The target is the KH-like domain of the GTPase Der from Solidesulfovibrio magneticus.

Target sequence: IRIGTGELNRAMRASLDKHQPPLVNGRRAKFYYLTQAADAPPTFVFFVSDTERVRDSYIKYLENSLRKLFGIATAPVKVVCRASH

Starting antibody Fv, numbered sequentially along each chain: VH: EVQLVESGGGLVQPGGSLRLSCVASGLTFSGADLSWVRQAPGKGLEWVSAIDWDDDDTYYSDSVKGRFTISRDSSMNTLYLQMDSLRVEDTAVYFCARPYGVYYGGKYTPTLGLGYWGQGTLVTVSS VL: QSVVTQPPSVSAAPGQKVTISCSGGSFNIGIFPVSWYQQLPGTAPKLLIYDNDERPSGIPDRFSGSKSGTSATLDITGLQTGDEADYYCGTKDSSFTRTVFGGGTKLTVL

All structures and effects described here come from computation, not from experiment.

Problem: What does heavy-chain Y59L + light-chain S94D do to the starting design?

Solution: This mutant is predicted to be very harmful. Y59 in CDR-H2 hydrogen-bonds to target K30, which leucine cannot do, while S94 only grazes target S84. The mutant cannot be placed reliably on the target, so its contacts are unknown.

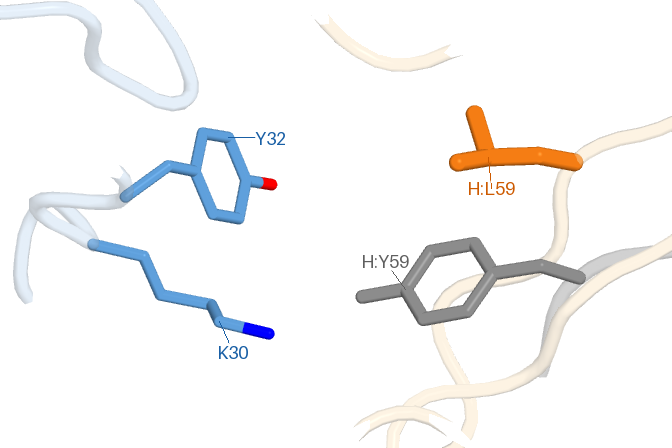
Heavy-chain Y59L near target K30 and Y32, with the old side chain gray, the new one orange and target residues blue. Each close-up shows one of several predicted models, with close polar atoms joined by dashes; only those that persist from model to model count as bonds in the text.

Problem: How does light-chain F32W + F96Y + T97S fare?

Solution: The combination is predicted to be harmful. Originally, F32 rests on target Y33, T97 on target Y32, and F96 on target Y32, F47, A83 and S84. These conservative substitutions reshape one largely aromatic contact surface together, and without a dependable pose none can be singled out.

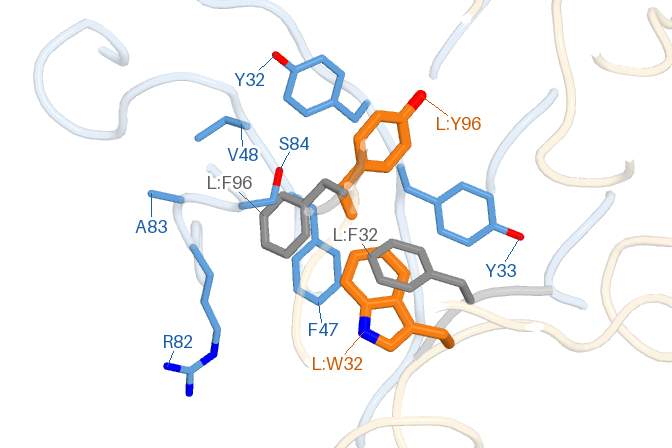
Light-chain F96Y and F32W with target Y32, Y33, F47, A83 and S84.

Problem: What follows from heavy-chain D55I + Y104D with light-chain F96N?

Solution: The predicted effect is very harmful. D55 forms a salt bridge with target K30, and Y104 in CDR-H3 lies against target helix residues R10, A11 and A14. No reliable pose emerges, plausibly because that charge and two packing rings, Y104 and F96, disappear at once.

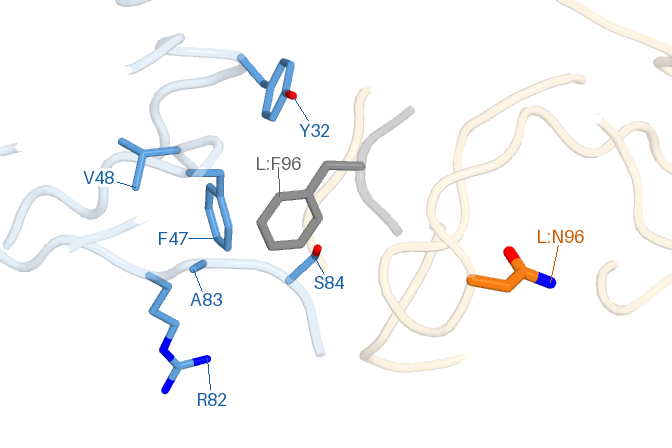
Light-chain F96N, overlaid on the earlier pose, with target Y32, F47, A83 and S84.

Problem: What is the effect of heavy-chain Y104S + light-chain D51E?

Solution: This pair is predicted to be very harmful. Serine is too small to cover the helix as Y104 does, while D51 in CDR-L2 only brushes target G6 and R10. Lost packing is a possible cause, but the mutant's position is too uncertain to tell.

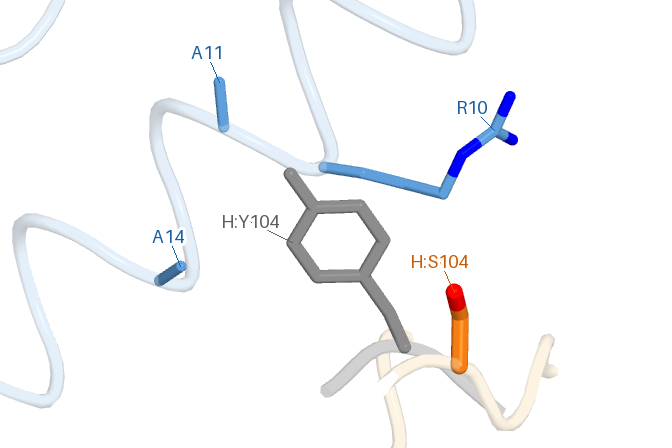
Heavy-chain Y104S, overlaid on the earlier pose, with target R10, A11 and A14.

Problem: How does heavy-chain Y104L with light-chain S94D + S95Q compare?

Solution: It is predicted to be very harmful, and its placement is uncertain. Leucine is hydrophobic but lacks the flat face that Y104 presents to the helix. Both serines, which scarcely reach target S84, also become larger, so leucine may not be responsible.

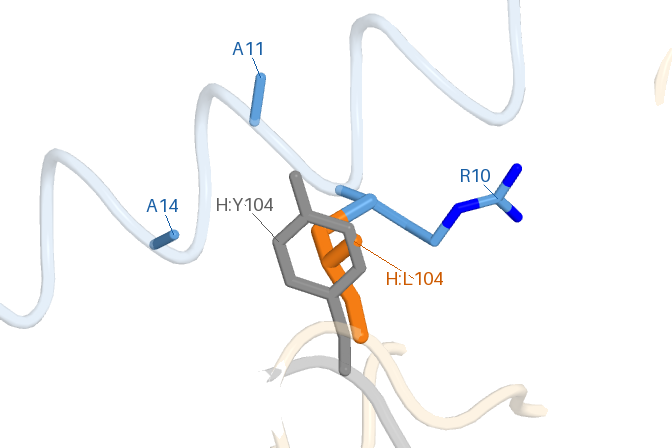
Heavy-chain Y104L with target R10, A11 and A14.

Problem: What happens with heavy-chain T109I + light-chain F96Y?

Solution: The mutant is predicted to be helpful, and both substitutions are carried forward. T109 in CDR-H3 packs only against target R13, whereas I109 also reaches target R10 and A14. Its extra hydrocarbon probably suits the alanine and the nonpolar stems of the arginines. Y96 keeps the packing of F96 and adds a hydrogen bond to the backbone of target A83. Either change could account for the gain.

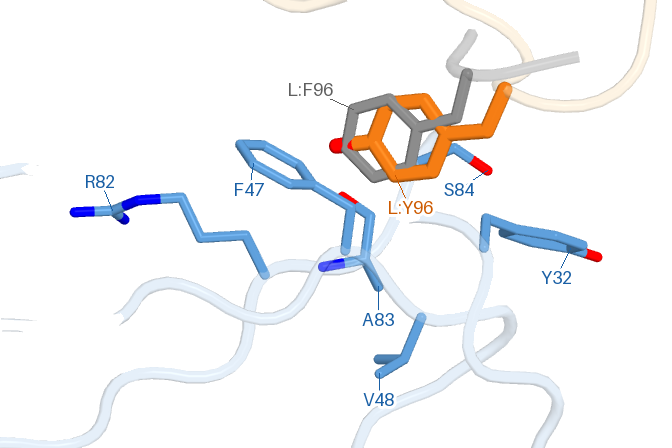
Light-chain F96Y with target Y32, F47, A83 and S84.

Problem: What does heavy-chain V102L + Y104W with light-chain Y96E do to the best design so far?

Solution: The prediction is very harmful, with no trustworthy pose. V102 and Y104, both against target R10, grow larger. Glutamate replaces the ring that packs on target Y32 and F47, and a charge there may be costly, though crowding at the helix is also possible.

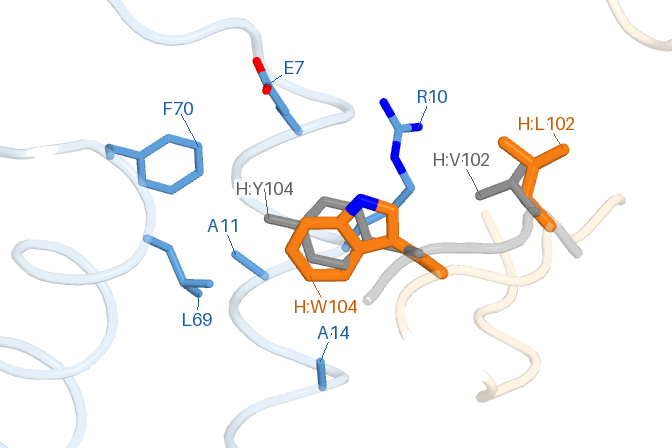
Heavy-chain Y104W and V102L with target R10, A11, A14 and L69.

Problem: How does heavy-chain S30D with light-chain F32R + P33S fare?

Solution: These substitutions are together predicted to be very harmful. S30 has no stable target contact, but F32 and P33 in CDR-L1 both press on target Y33. Polar replacements may cover that ring poorly, although the mutant gives no reliable pose to check.

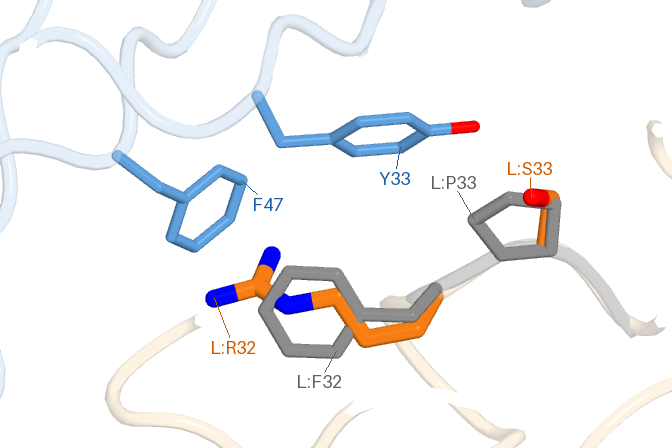
Light-chain F32R and P33S, overlaid on the earlier pose, with target Y33 and F47.

Problem: What does heavy-chain D57E do alone?

Solution: The substitution is predicted to be harmful. D57 in CDR-H2 forms salt bridges with target R27 and K30 and also packs against K30. E57 retains only the bridge to R27. The charge is unchanged, so the extra methylene probably spoils the geometry needed to serve both partners.

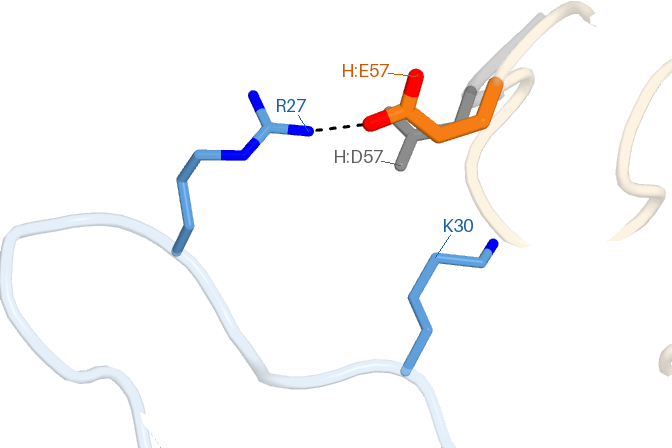
Heavy-chain D57E with target R27 and K30.

Problem: What follows from heavy-chain I109R with light-chain P33E + E54Q?

Solution: A very harmful effect is predicted, and the mutant finds no convincing placement. Arginine at 109 would bring positive charge to where isoleucine packs against target R10 and R13, possibly causing repulsion. P33E also removes the proline against target Y33, and E54Q neutralizes an acid at the edge of target R10.

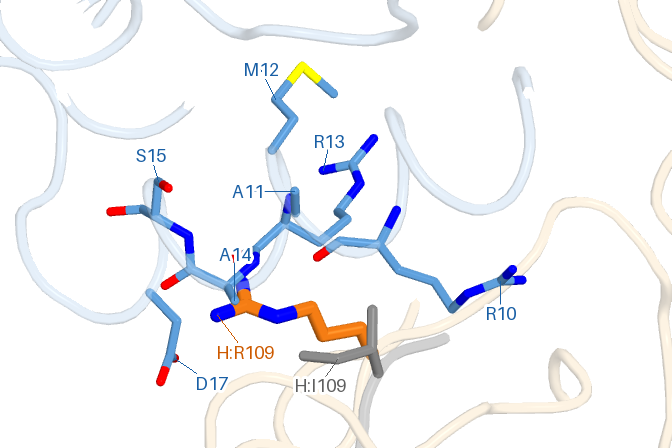
Heavy-chain I109R, overlaid on the earlier pose, with target R10, R13, A14 and D17.

Problem: What is the effect of heavy-chain Y104W + K107S with light-chain Y96F?

Solution: This mutant is predicted to be harmful. W104 keeps the tyrosine's helix contacts and adds target E7 and L69. However, S107 loses the packing and salt bridge that K107 makes with target D17, and F96 gives up the hydrogen bond to target A83. These losses seem to outweigh the broader packing.

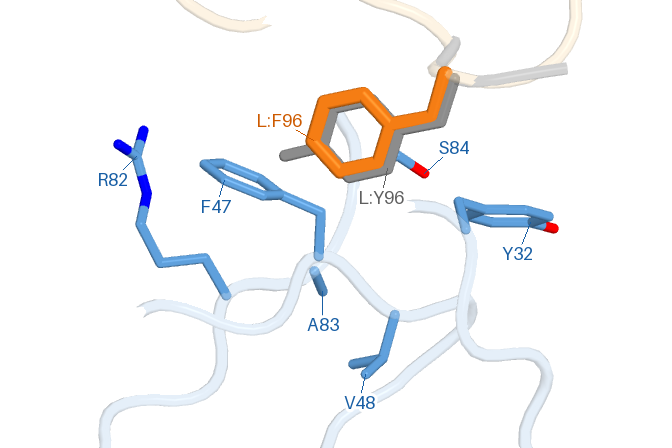
Light-chain Y96F with target Y32, F47, A83 and S84.

Problem: How does heavy-chain V102I + light-chain T97R compare with the best design so far?

Solution: The pair is predicted to be very harmful. I102 packs on target R10 as valine does, and R97 adds a hydrogen bond to target Y32 while keeping the threonine's packing there. But the antibody shifts. Light-chain I31, F32 and P33 gain contacts with target T35, F47 and T5, respectively, while heavy-chain D57 loses its salt bridges to target R27 and K30, and Y59 its hydrogen bond to K30. That polar network appears to matter more than the new contacts.

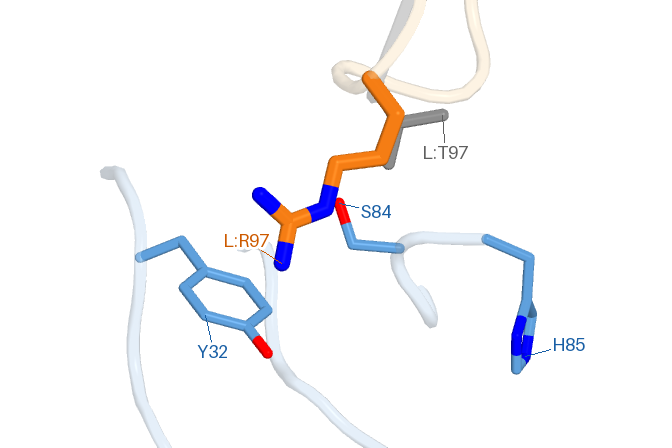
Light-chain T97R, with the old binder overlaid on the new pose, beside target Y32, S84 and H85.

Problem: What happens with heavy-chain G31R + Y104W and light-chain Y96F?

Solution: The combination is predicted to be helpful and becomes the best design so far. G31 in CDR-H1 has no stable contact, whereas R31 forms a salt bridge with target D17. W104 extends the helix packing to target L69. F96 still packs but loses the bond to target A83, and heavy-chain I109 slips off target A14. The earlier mutant with K107S shares both aromatic substitutions, so keeping K107 and adding R31 together make the difference, probably by engaging target D17.

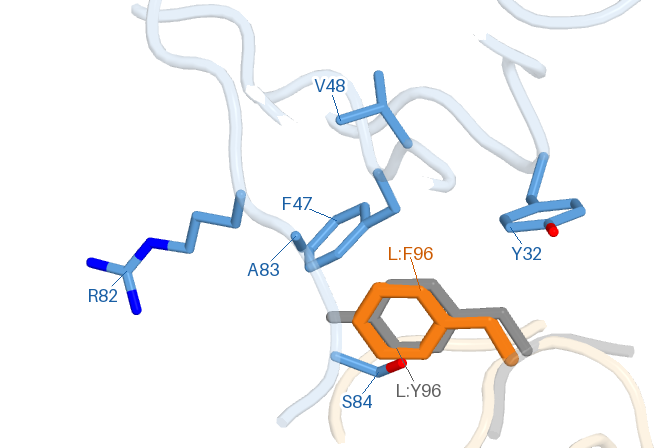
Light-chain Y96F among target Y32, F47, A83 and S84.

Problem: What does light-chain D51E do alone?

Solution: It is predicted to be helpful and is kept. In the best design so far, D51 packs on target G6 and forms a salt bridge with target R10. E51 keeps the G6 contact but trades the bridge for a hydrogen bond to target Y33, and heavy-chain I109 regains target A14. The longer reach seems useful, while light-chain E54 still pairs with R10. This suggests that Y104S was the trouble in the earlier pair, although the background differs.

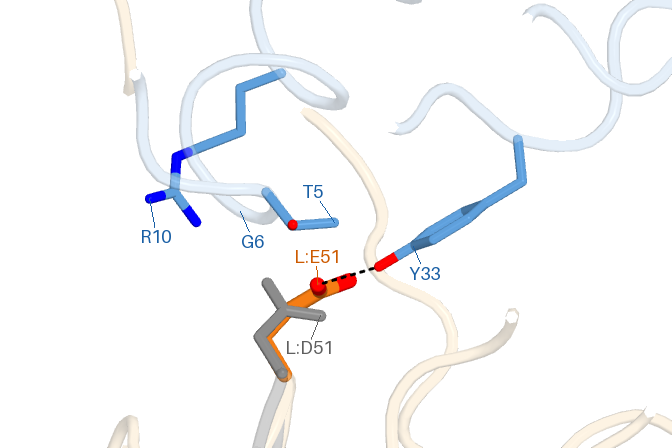
Light-chain D51E with target T5, G6, R10 and Y33.

Problem: How does light-chain P33L + K92I fare?

Solution: The predicted effect is harmful. L33 keeps the proline's packing on target Y33, adds a backbone hydrogen bond to it, and reaches target T5 and G6. I92 also touches Y33, where K92 has no stable contact, as do light-chain I31 and F96. Meanwhile, E51 swaps its Y33 bond for a salt bridge with target R10, and both light-chain E54 and heavy-chain I109 lose R10. Added bulk around Y33 may disturb these neighbors, but the contacts do not fully explain the result.

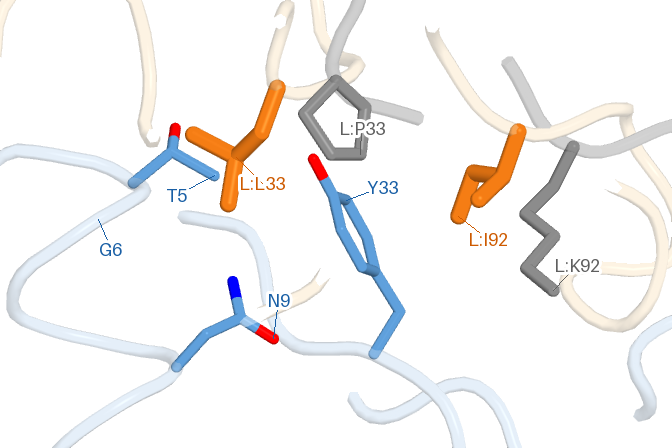
Light-chain P33L and K92I with target T5, G6 and Y33.

Problem: What follows from heavy-chain W104Y with light-chain P33L + K92I?

Solution: This mutant is predicted to be very harmful and has no reliable pose. It differs from the previous one only by tyrosine replacing the tryptophan that covers target R10, A11, A14 and L69. The larger ring therefore seems to help hold the complex, at least in this background.

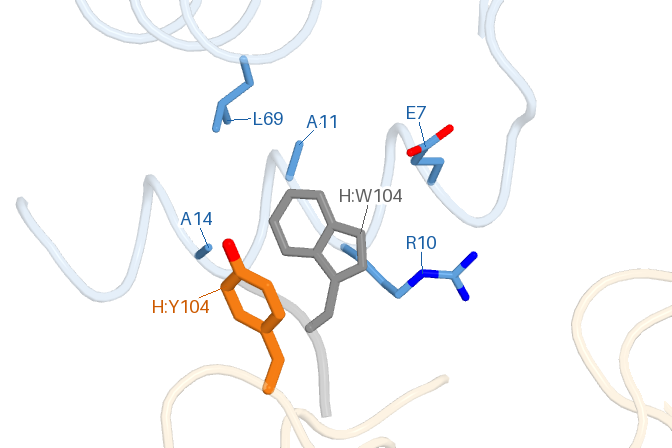
Heavy-chain W104Y, overlaid on the earlier pose, with target R10, A11, A14 and L69.

The best design overall carries heavy-chain G31R + Y104W + T109I and light-chain D51E. It is predicted to be a large improvement on the start, with a confidently modelled interface.

Final sequence: VH: EVQLVESGGGLVQPGGSLRLSCVASGLTFSRADLSWVRQAPGKGLEWVSAIDWDDDDTYYSDSVKGRFTISRDSSMNTLYLQMDSLRVEDTAVYFCARPYGVYWGGKYIPTLGLGYWGQGTLVTVSS VL: QSVVTQPPSVSAAPGQKVTISCSGGSFNIGIFPVSWYQQLPGTAPKLLIYENDERPSGIPDRFSGSKSGTSATLDITGLQTGDEADYYCGTKDSSFTRTVFGGGTKLTVL

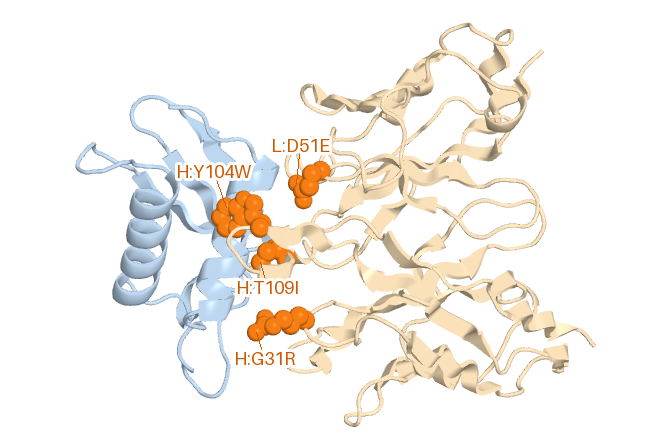
The final complex, with the target pale blue, the binder pale orange and side chains that differ from the start as orange spheres.

Against the target helix bearing R10, A11, R13 and A14, the predictions favor hydrophobic cover from heavy-chain V102, I109 and a large ring at 104, preferably tryptophan. They favor complementary charges around it: heavy-chain R31 and K107 for target D17, and light-chain E54 for target R10. The target loop with R27 and K30 is served by heavy-chain D52, D55, D57 and Y59, with aspartate preferred to glutamate at 57.

On the target's strands, the predictions favor phenylalanine or tyrosine at light-chain 96, with light-chain I31 against target F47 and T97 against target Y32. Target Y33 takes packing from light-chain F32 and P33 and heavy-chain L112, plus a hydrogen bond from light-chain E51. The predictions disfavor mutants that replace the packing rings with polar residues, crowd target Y33, or gain new contacts at the expense of the network around target K30.